The starting design was an 81-residue helical minibinder that lay against a largely helical surface of its target, a MarR family winged helix-turn-helix transcriptional regulator from Eubacteriales.

Target sequence: MYNLTHTQFVILAVIEELTEQKICVTQKKISDFSMIDVMTISSTVRLLEKKELICRLPSKTDTRANSLSNTKVGKETLSKAVKTVDKIDAEFFFENKQKNTDFQKDLLRLIRKNKEI

Starting binder sequence: SFPRYILIRILMAVRSGMDKDILLNRISFLIAILREEVDGAEEELERFERKVEEIKSSKNPRRDIRALLYEILDLIKKYRV

The two are predicted to dock like this:
């Protein structure tokens, strides 16, 4: 099974999304998209590179910068993680659709309460 | 934050070919979360809900879903949620 933290999953996902848009993928763009601070992005990118889930390639649109890219293994790991997340989300949302809005309201209140801590 | 994580998960679900009705339901839930986390965005959020409804009969729903998700992302960034 995959061993991805939440931040690692988000970074792989954002790299894949920006790559599909044919955008040069920099740590700043990942930070702007995800709204995760640049220092956290930097340290996590180093871990993902060490795991060989991402690599750096020269940018075609800015020759002074390298673009972050998901490797074949990185894409496979992301794909497995998405399927797992989709199963969890399908189970959770399917139950909500069959029940009433009171459950959704309770969940949203819990999210708001955690924000206030 | 939780709204950004949900948005990214929906984007990945679009890429994996998830059914459009499921995607739209998840977007509606994301909008509901944003109503709880953001003050002063009522008109923007109502517009997103209208777009969800319009996409149900769209000729290119996947493209329209992606476009809507980017509009929602802009709102998330604007309100720093």
């Amino acid at each position: 099974m995959y061993n991805l933290t939440h931040t690692q999953f988000v970074i792989l996902a954002v790299i894949e999304e920006l790559t599909e848009q044919k955008i040069c993928v920099t740590q700043k763009k990942i930070s702007d998209f995800s709204m995760i601070d640049v220092m956290t992005i930097s340290s996590t990118v180093r871990l993902l590179e060490k795991k060989e889930l991402i690599c750096r390639l020269p940018s075609k649109t800015d020759t002074r910068a390298n673009s972050l890219s998901n490797t074949k293994v990185g894409k496979e790991t992301l794909s497995k993680a998405v399927k797992t997340v989709d199963k969890i989300d399908a189970e959770f949302f399917f139950e909500n659709k069959q029940k009433n809005t009171d459950f959704q309201k309770d969940l949203l209140r819990l999210i708001r309460k955690n924000k206030e801590i | 934050s939780f709204p950004r994580y949900i948005l990214i998960r929906i984007l990945m679900a679009v890429r994996s070919g998830m059914d459009k009705d499921i995607l739209l339901n998840r977007i509606s839930f994301l909008i509901a979360i944003l109503r709880e986390e953001v003050d002063g965005a009522e008109e923007e959020l109502e517009r997103f809900e209208r777009k969800v409804e319009e996409i149900k009969s769209s000729k290119n729903p996947r493209r329209d879903i992606r476009a809507l998700l980017y509009e929602i992302l802009d709102l998330i960034k604007k309100y720093r949620v």

Helix 1 of the binder ran through the middle of the site. Its Y5 rested on target H6, F9 and V10, its M12 on target A13 and V82, and its R9 and R15 paired with acidic target side chains. On one flank, helix 2 covered target F93 and L108. On the other, helix 4 joined helix 1 around target E17 and F33. All structures and changes in binding described here were computed, not measured.

## Variant 1: L11D and E37K

The prediction was that L11D with E37K probably left the binder holding the target far less tightly. Binder L11 had lain against target E17 and F33, while binder E37 only grazed target I111 and K115. The variant could not be placed reliably, so its contacts were unknown. An aspartate would plausibly suit position 11 poorly, putting negative charge beside a glutamate and an aromatic ring, but neither substitution was tested alone. The starting design remained the running best.

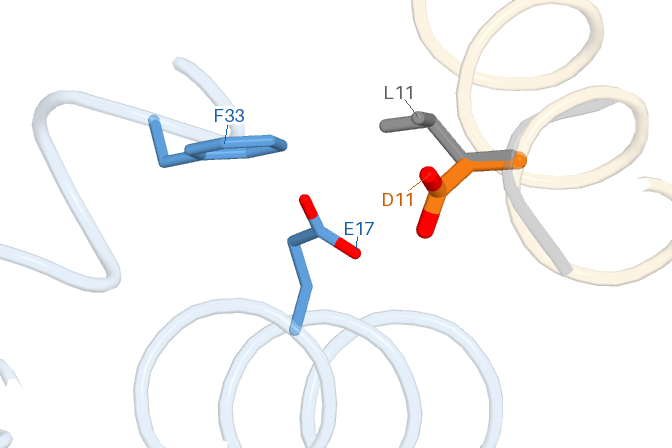
L11D, overlaid on the earlier design's pose, with the old side chain gray, the new one orange, and target E17 and F33 blue. Here and below, any dashes link polar atoms that lie close in one sampled model; the description keeps to bonds found in a majority of the models.

## Variant 2: F29L and K77L

Predicted affinity following F29L and K77L turned out much lower. Binder F29 had rested on target F93, Q104 and L107, whereas binder K77 scarcely reached target D32, F33 and M35. Again no dependable arrangement of the complex emerged. Removing a broad aromatic ring from a mostly nonpolar patch seemed the likelier cause, and the pair was dropped.

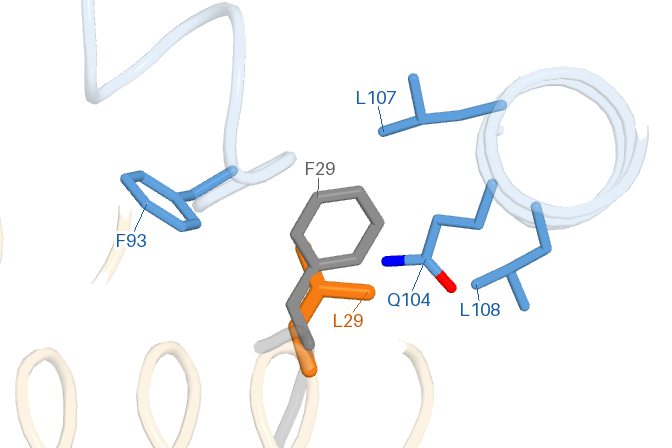
F29L beside target F93, Q104, L107 and L108.

## Variant 3: M18K and R26N

Under M18K and R26N, the modelled affinity moved downward. In a binder loop, K18 formed a salt bridge with target D86, which the methionine had simply leaned on. On helix 2, R26 had lain along target D89 and F93 and paired with the D89 charge; the shorter N26 instead hydrogen-bonded to the F93 backbone and touched target F94.

New salt bridges appeared elsewhere, but binder Y5 lost target V10 and binder I8 lost target F33. The added charge pairs may not have repaid the lost packing. Neither substitution was kept.

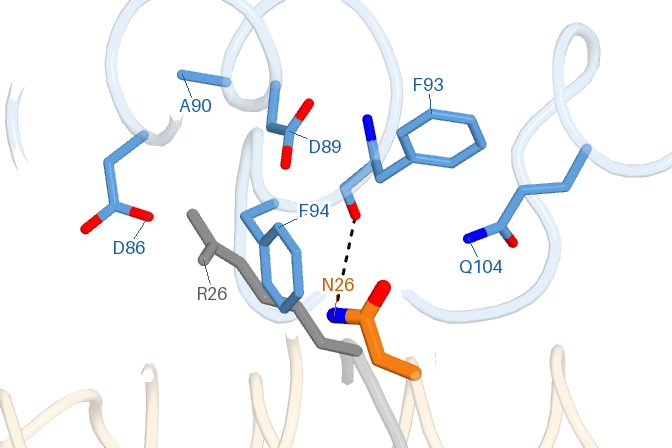
R26N among target residues including D89, F93 and F94.

## Variant 4: L11F and Y70L

L11F with Y70L was expected to leave the binder bound less tightly. Binder F11 met target E17 and F33 just as leucine had. Binder Y70, on helix 4, had hydrogen-bonded to target E17 and Q21 while lying against E17 and F33, but L70 touched only Q21. Loss of the tyrosine's hydroxyl and ring offered a reasonable explanation, although extra bulk at position 11 could have contributed. The running best was unchanged.

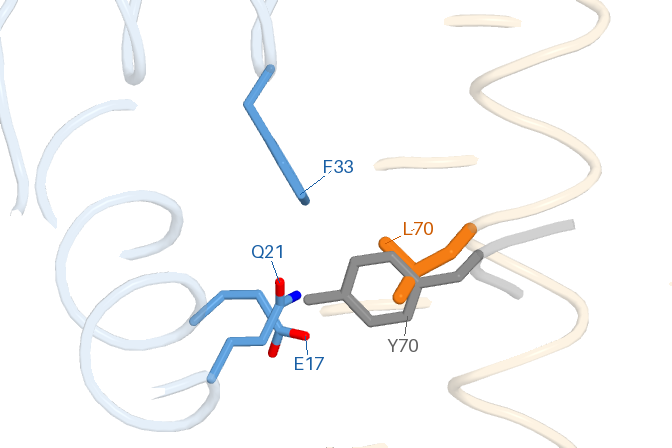
Y70L with target E17, Q21 and F33.

## Variant 5: L11I and R26M

Computed affinity after L11I and R26M turned out much higher. Binder I11 retained the contacts with target E17 and F33. Binder M26 gave up the salt bridge to target D89 but, unlike asparagine, still lay along D89 and F93. Elsewhere, binder R15 gained a salt bridge to target E17, and binder I22 settled against target A90.

A long, uncharged side chain may suit the edge of target F93, especially with binder R9 already pairing with D89. The branched isoleucine might also have fitted better, so the credit could not be divided. Both substitutions were carried forward in the new running best.

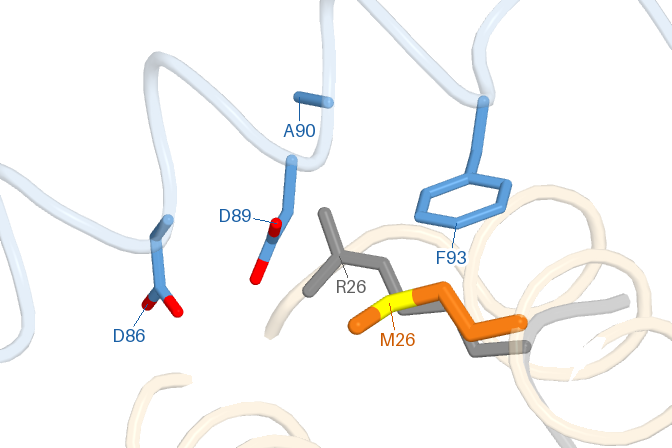
R26M with target D86, D89, A90 and F93.

## Variant 6: I6L and R62K

With I6L and R62K, the binder's predicted affinity moved upward. Neither position, on helices 1 and 4 respectively, held a lasting contact with the target before or after. Binder K77 gained a hydrogen bond to the backbone of target D32, but the contacts did not clearly explain the improvement. This variant became the running best.

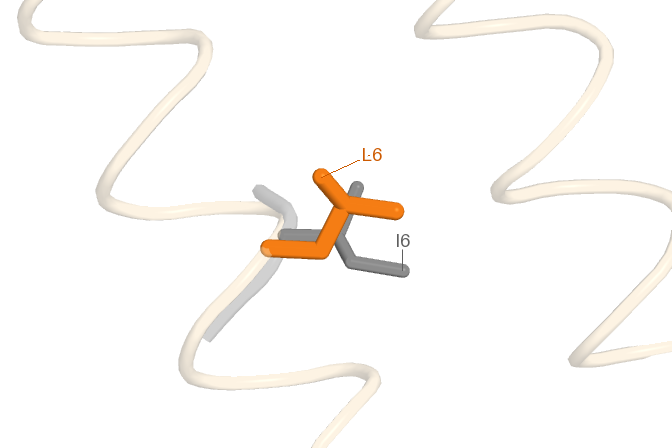
I6L, with no target residue near enough to be drawn.

## Variant 7: R15P and R66L

As modelled, R15P and R66L probably left the binder attached far less tightly. Binder R15 had formed salt bridges with target E16, E17 and E20, and binder R66 with E17. Neither replacement engaged the target, and binder I8 and K77 also lost contacts. The acidic patch was thus stripped of its positive partners, and proline, which lacks a backbone amide hydrogen, may also have distorted helix 1. The pair was discarded.

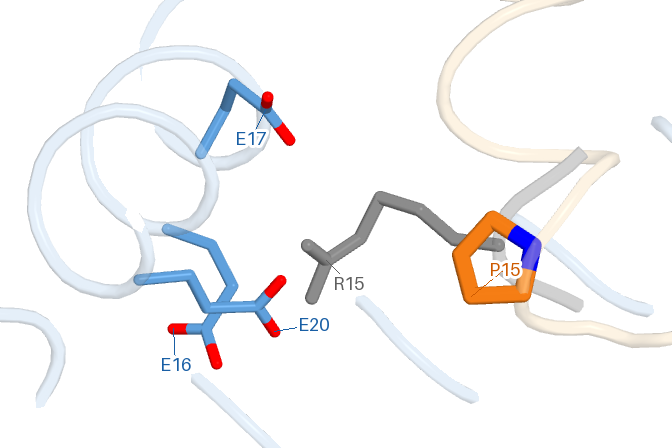
R15P facing target E16, E17 and E20.

## Variant 8: S16Y and L73M

Predicted affinity following S16Y and L73M was essentially unchanged. Binder S16 had hydrogen-bonded to target D86, whereas Y16 lay against target S79 and V82. Binder M73 stayed on target F33, and binder R15 lost its bridge to target E16. New packing may have offset the lost polar contacts. The running best stood.

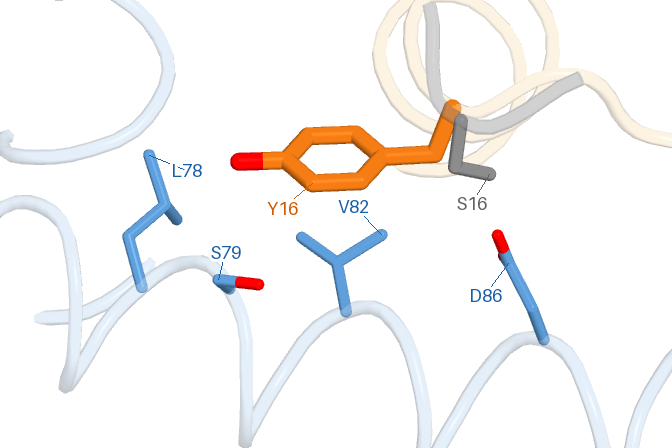
S16Y near target L78, S79, V82 and D86.

## Variant 9: E49Q and L73M

Under E49Q and L73M, the computed affinity hardly moved. Binder position 49, on helix 3, had no persistent target contact in either form, and methionine again took over leucine's contact with target F33. Either nonpolar side chain appeared to serve at position 73. Neither substitution was retained.

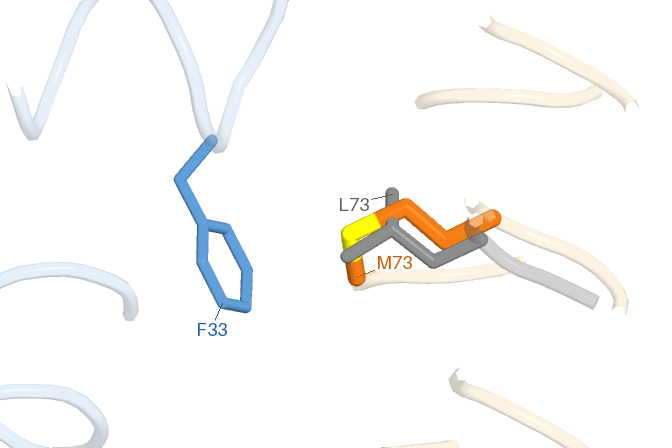
L73M against target F33.

## Variant 10: Y5F and I33L

Y5F and I33L were predicted to leave binding about as tight as before. Binder F5 covered target H6, F9 and V10 as tyrosine had, and binder L33 preserved the contact with target L108. This suggested that the hydroxyl at position 5 added little. The running best did not change.

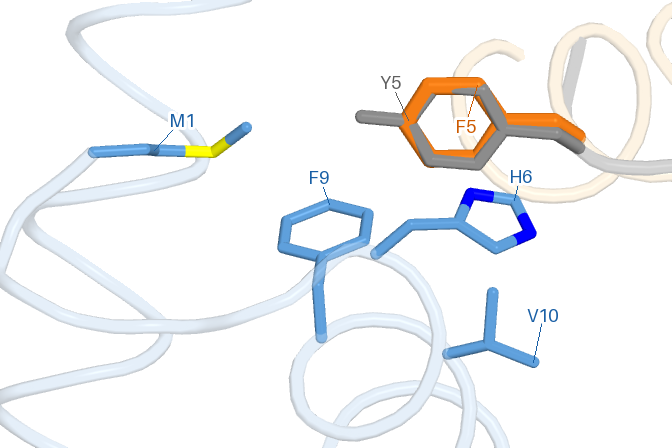
Y5F with target M1, H6, F9 and V10.

## Variant 11: A32V and S57D

Modelled affinity after A32V and S57D turned out much the same. Binder A32 had only brushed target L108, V32 made no stable contact, and position 57 engaged the target in neither form. Binder I8 shifted from target F33 to V10. Both substituted sites seemed peripheral, and the pair was not kept.

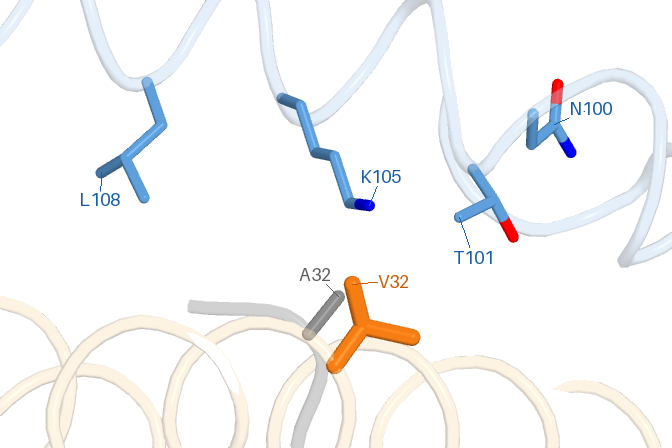
A32V near target N100, T101, K105 and L108.

## Variant 12: Y5F and A32V

With Y5F and A32V combined, the expected affinity stayed roughly level. The ring at binder position 5 still met target H6, F9 and V10, while V32, like alanine, just grazed target L108. Binder I8 again traded target F33 for V10. The result agreed with the earlier tolerance of both substitutions, and the running best remained.

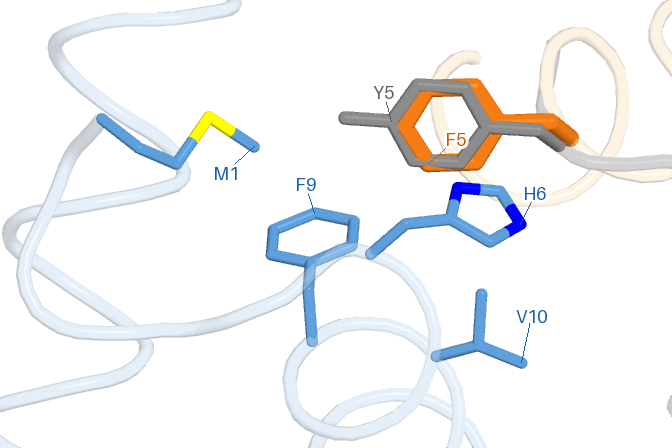
Y5F in this variant, beside target M1, H6, F9 and V10.

## Variant 13: K56E and K77N

By the computation, K56E and K77N probably left the binder bound about as tightly. Binder position 56 had no regular target partner either way. N77 lost the lysine's hydrogen bond to the target D32 backbone and its contact with target M35, while binder R4 moved a backbone hydrogen bond from target M35 to F33. The K77 contacts therefore looked dispensable. Neither substitution was carried forward.

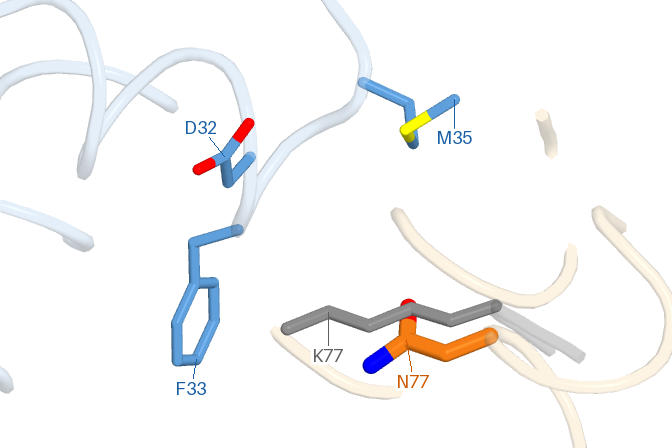
K77N with target D32, F33 and M35.

## Variant 14: A13E and K56A

Predicted affinity following A13E and K56A turned out far lower. Binder A13 had made only glancing contact with target D86. Glutamate brought a negative charge close to target D86 and D89, and binder M12 lost its contact with target V82. Since position 56 still did not engage the target, repulsion or crowding at position 13 was the likelier cause. The variant was set aside.

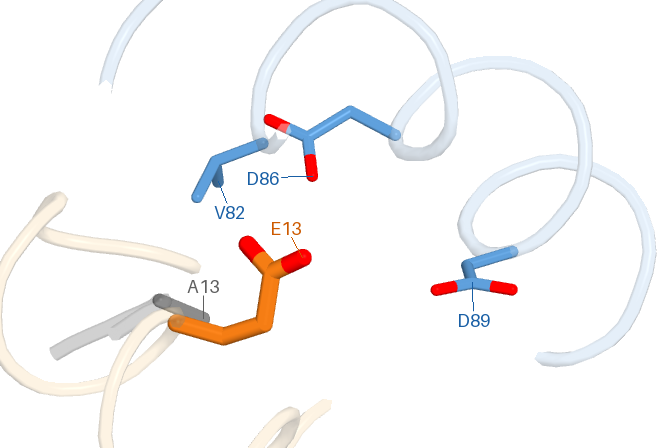
A13E beside target V82, D86 and D89.

## Variant 15: N25Q and E49W

Under N25Q and E49W, the modelled affinity showed no real movement. Binder Q25 stayed against target F93 but lost the asparagine's hydrogen bond to its backbone, and W49, like glutamate, found no steady partner. Binder D21 gained a salt bridge to target K97, binder I8 moved from target F33 to V10, and binder K77 released target D32. These exchanges may have balanced out, and the running best was retained.

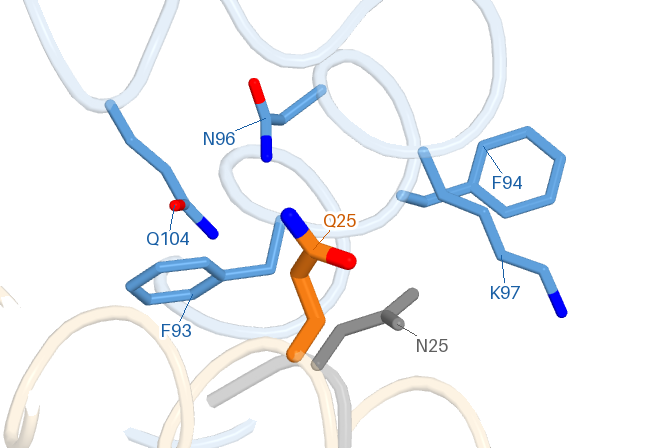
N25Q near target F93, F94, N96, K97 and Q104.

## Variant 16: A13K and R80K

A13K with R80K was predicted to leave the binder holding the target much less tightly. Binder K13 formed salt bridges with target D86 and D89, where alanine had hardly made contact, and position 80 still only skimmed target M35. However, binder R9 lost target V85, binder I8 lost target F33, and binder K77 lost its bond to target D32.

Variants with either charge at position 13 had now fared badly, which suggested that a long side chain there disturbed the seating of helix 1. This pair was also dropped.

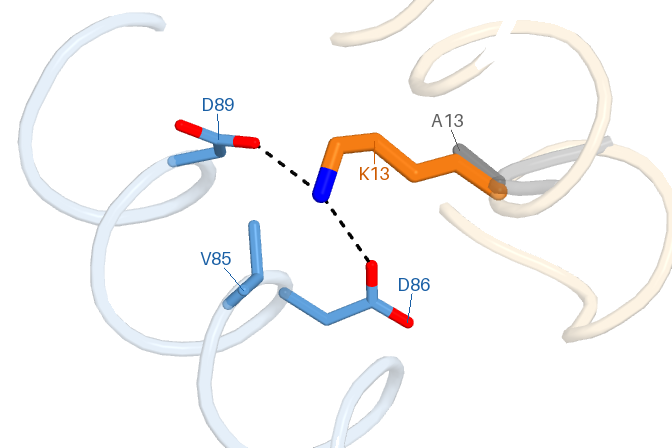
A13K beside target V85, D86 and D89.

## The resulting design

The best design overall was variant 6, which carried I6L, L11I, R26M and R62K. It had a confidently modelled interface and was predicted to bind far more tightly than the start.

Final binder sequence: SFPRYLLIRIIMAVRSGMDKDILLNMISFLIAILREEVDGAEEELERFERKVEEIKSSKNPKRDIRALLYEILDLIKKYRV

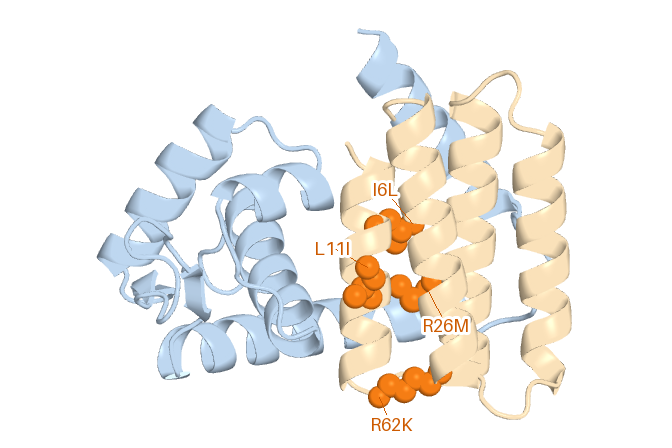
The whole final complex, with the target pale blue, the binder pale orange, and side chains that differ from the start as orange spheres.

The predictions favored a binder that covered the target's exposed nonpolar side chains and met its acidic patches with arginine. On helix 1, this meant an aromatic ring at position 5, a compact hydrophobic residue such as isoleucine at 11, and R15, supported by R66 of helix 4, facing target E16, E17 and E20. Binder R9 and M12 also sat in the interface but were never varied. Around target F93, the favored binder residues were methionine at 26 and phenylalanine at 29, while tyrosine at 70 supplied both packing on target F33 and hydrogen bonds to target E17 and Q21.

As far as paired substitutions could show, the changes to avoid were an acid at binder position 11, proline at 15 with loss of the charge at 66, and leucine in place of the rings at 29 and 70. The predictions also favored keeping position 13 small, even when a longer side chain offered new salt bridges.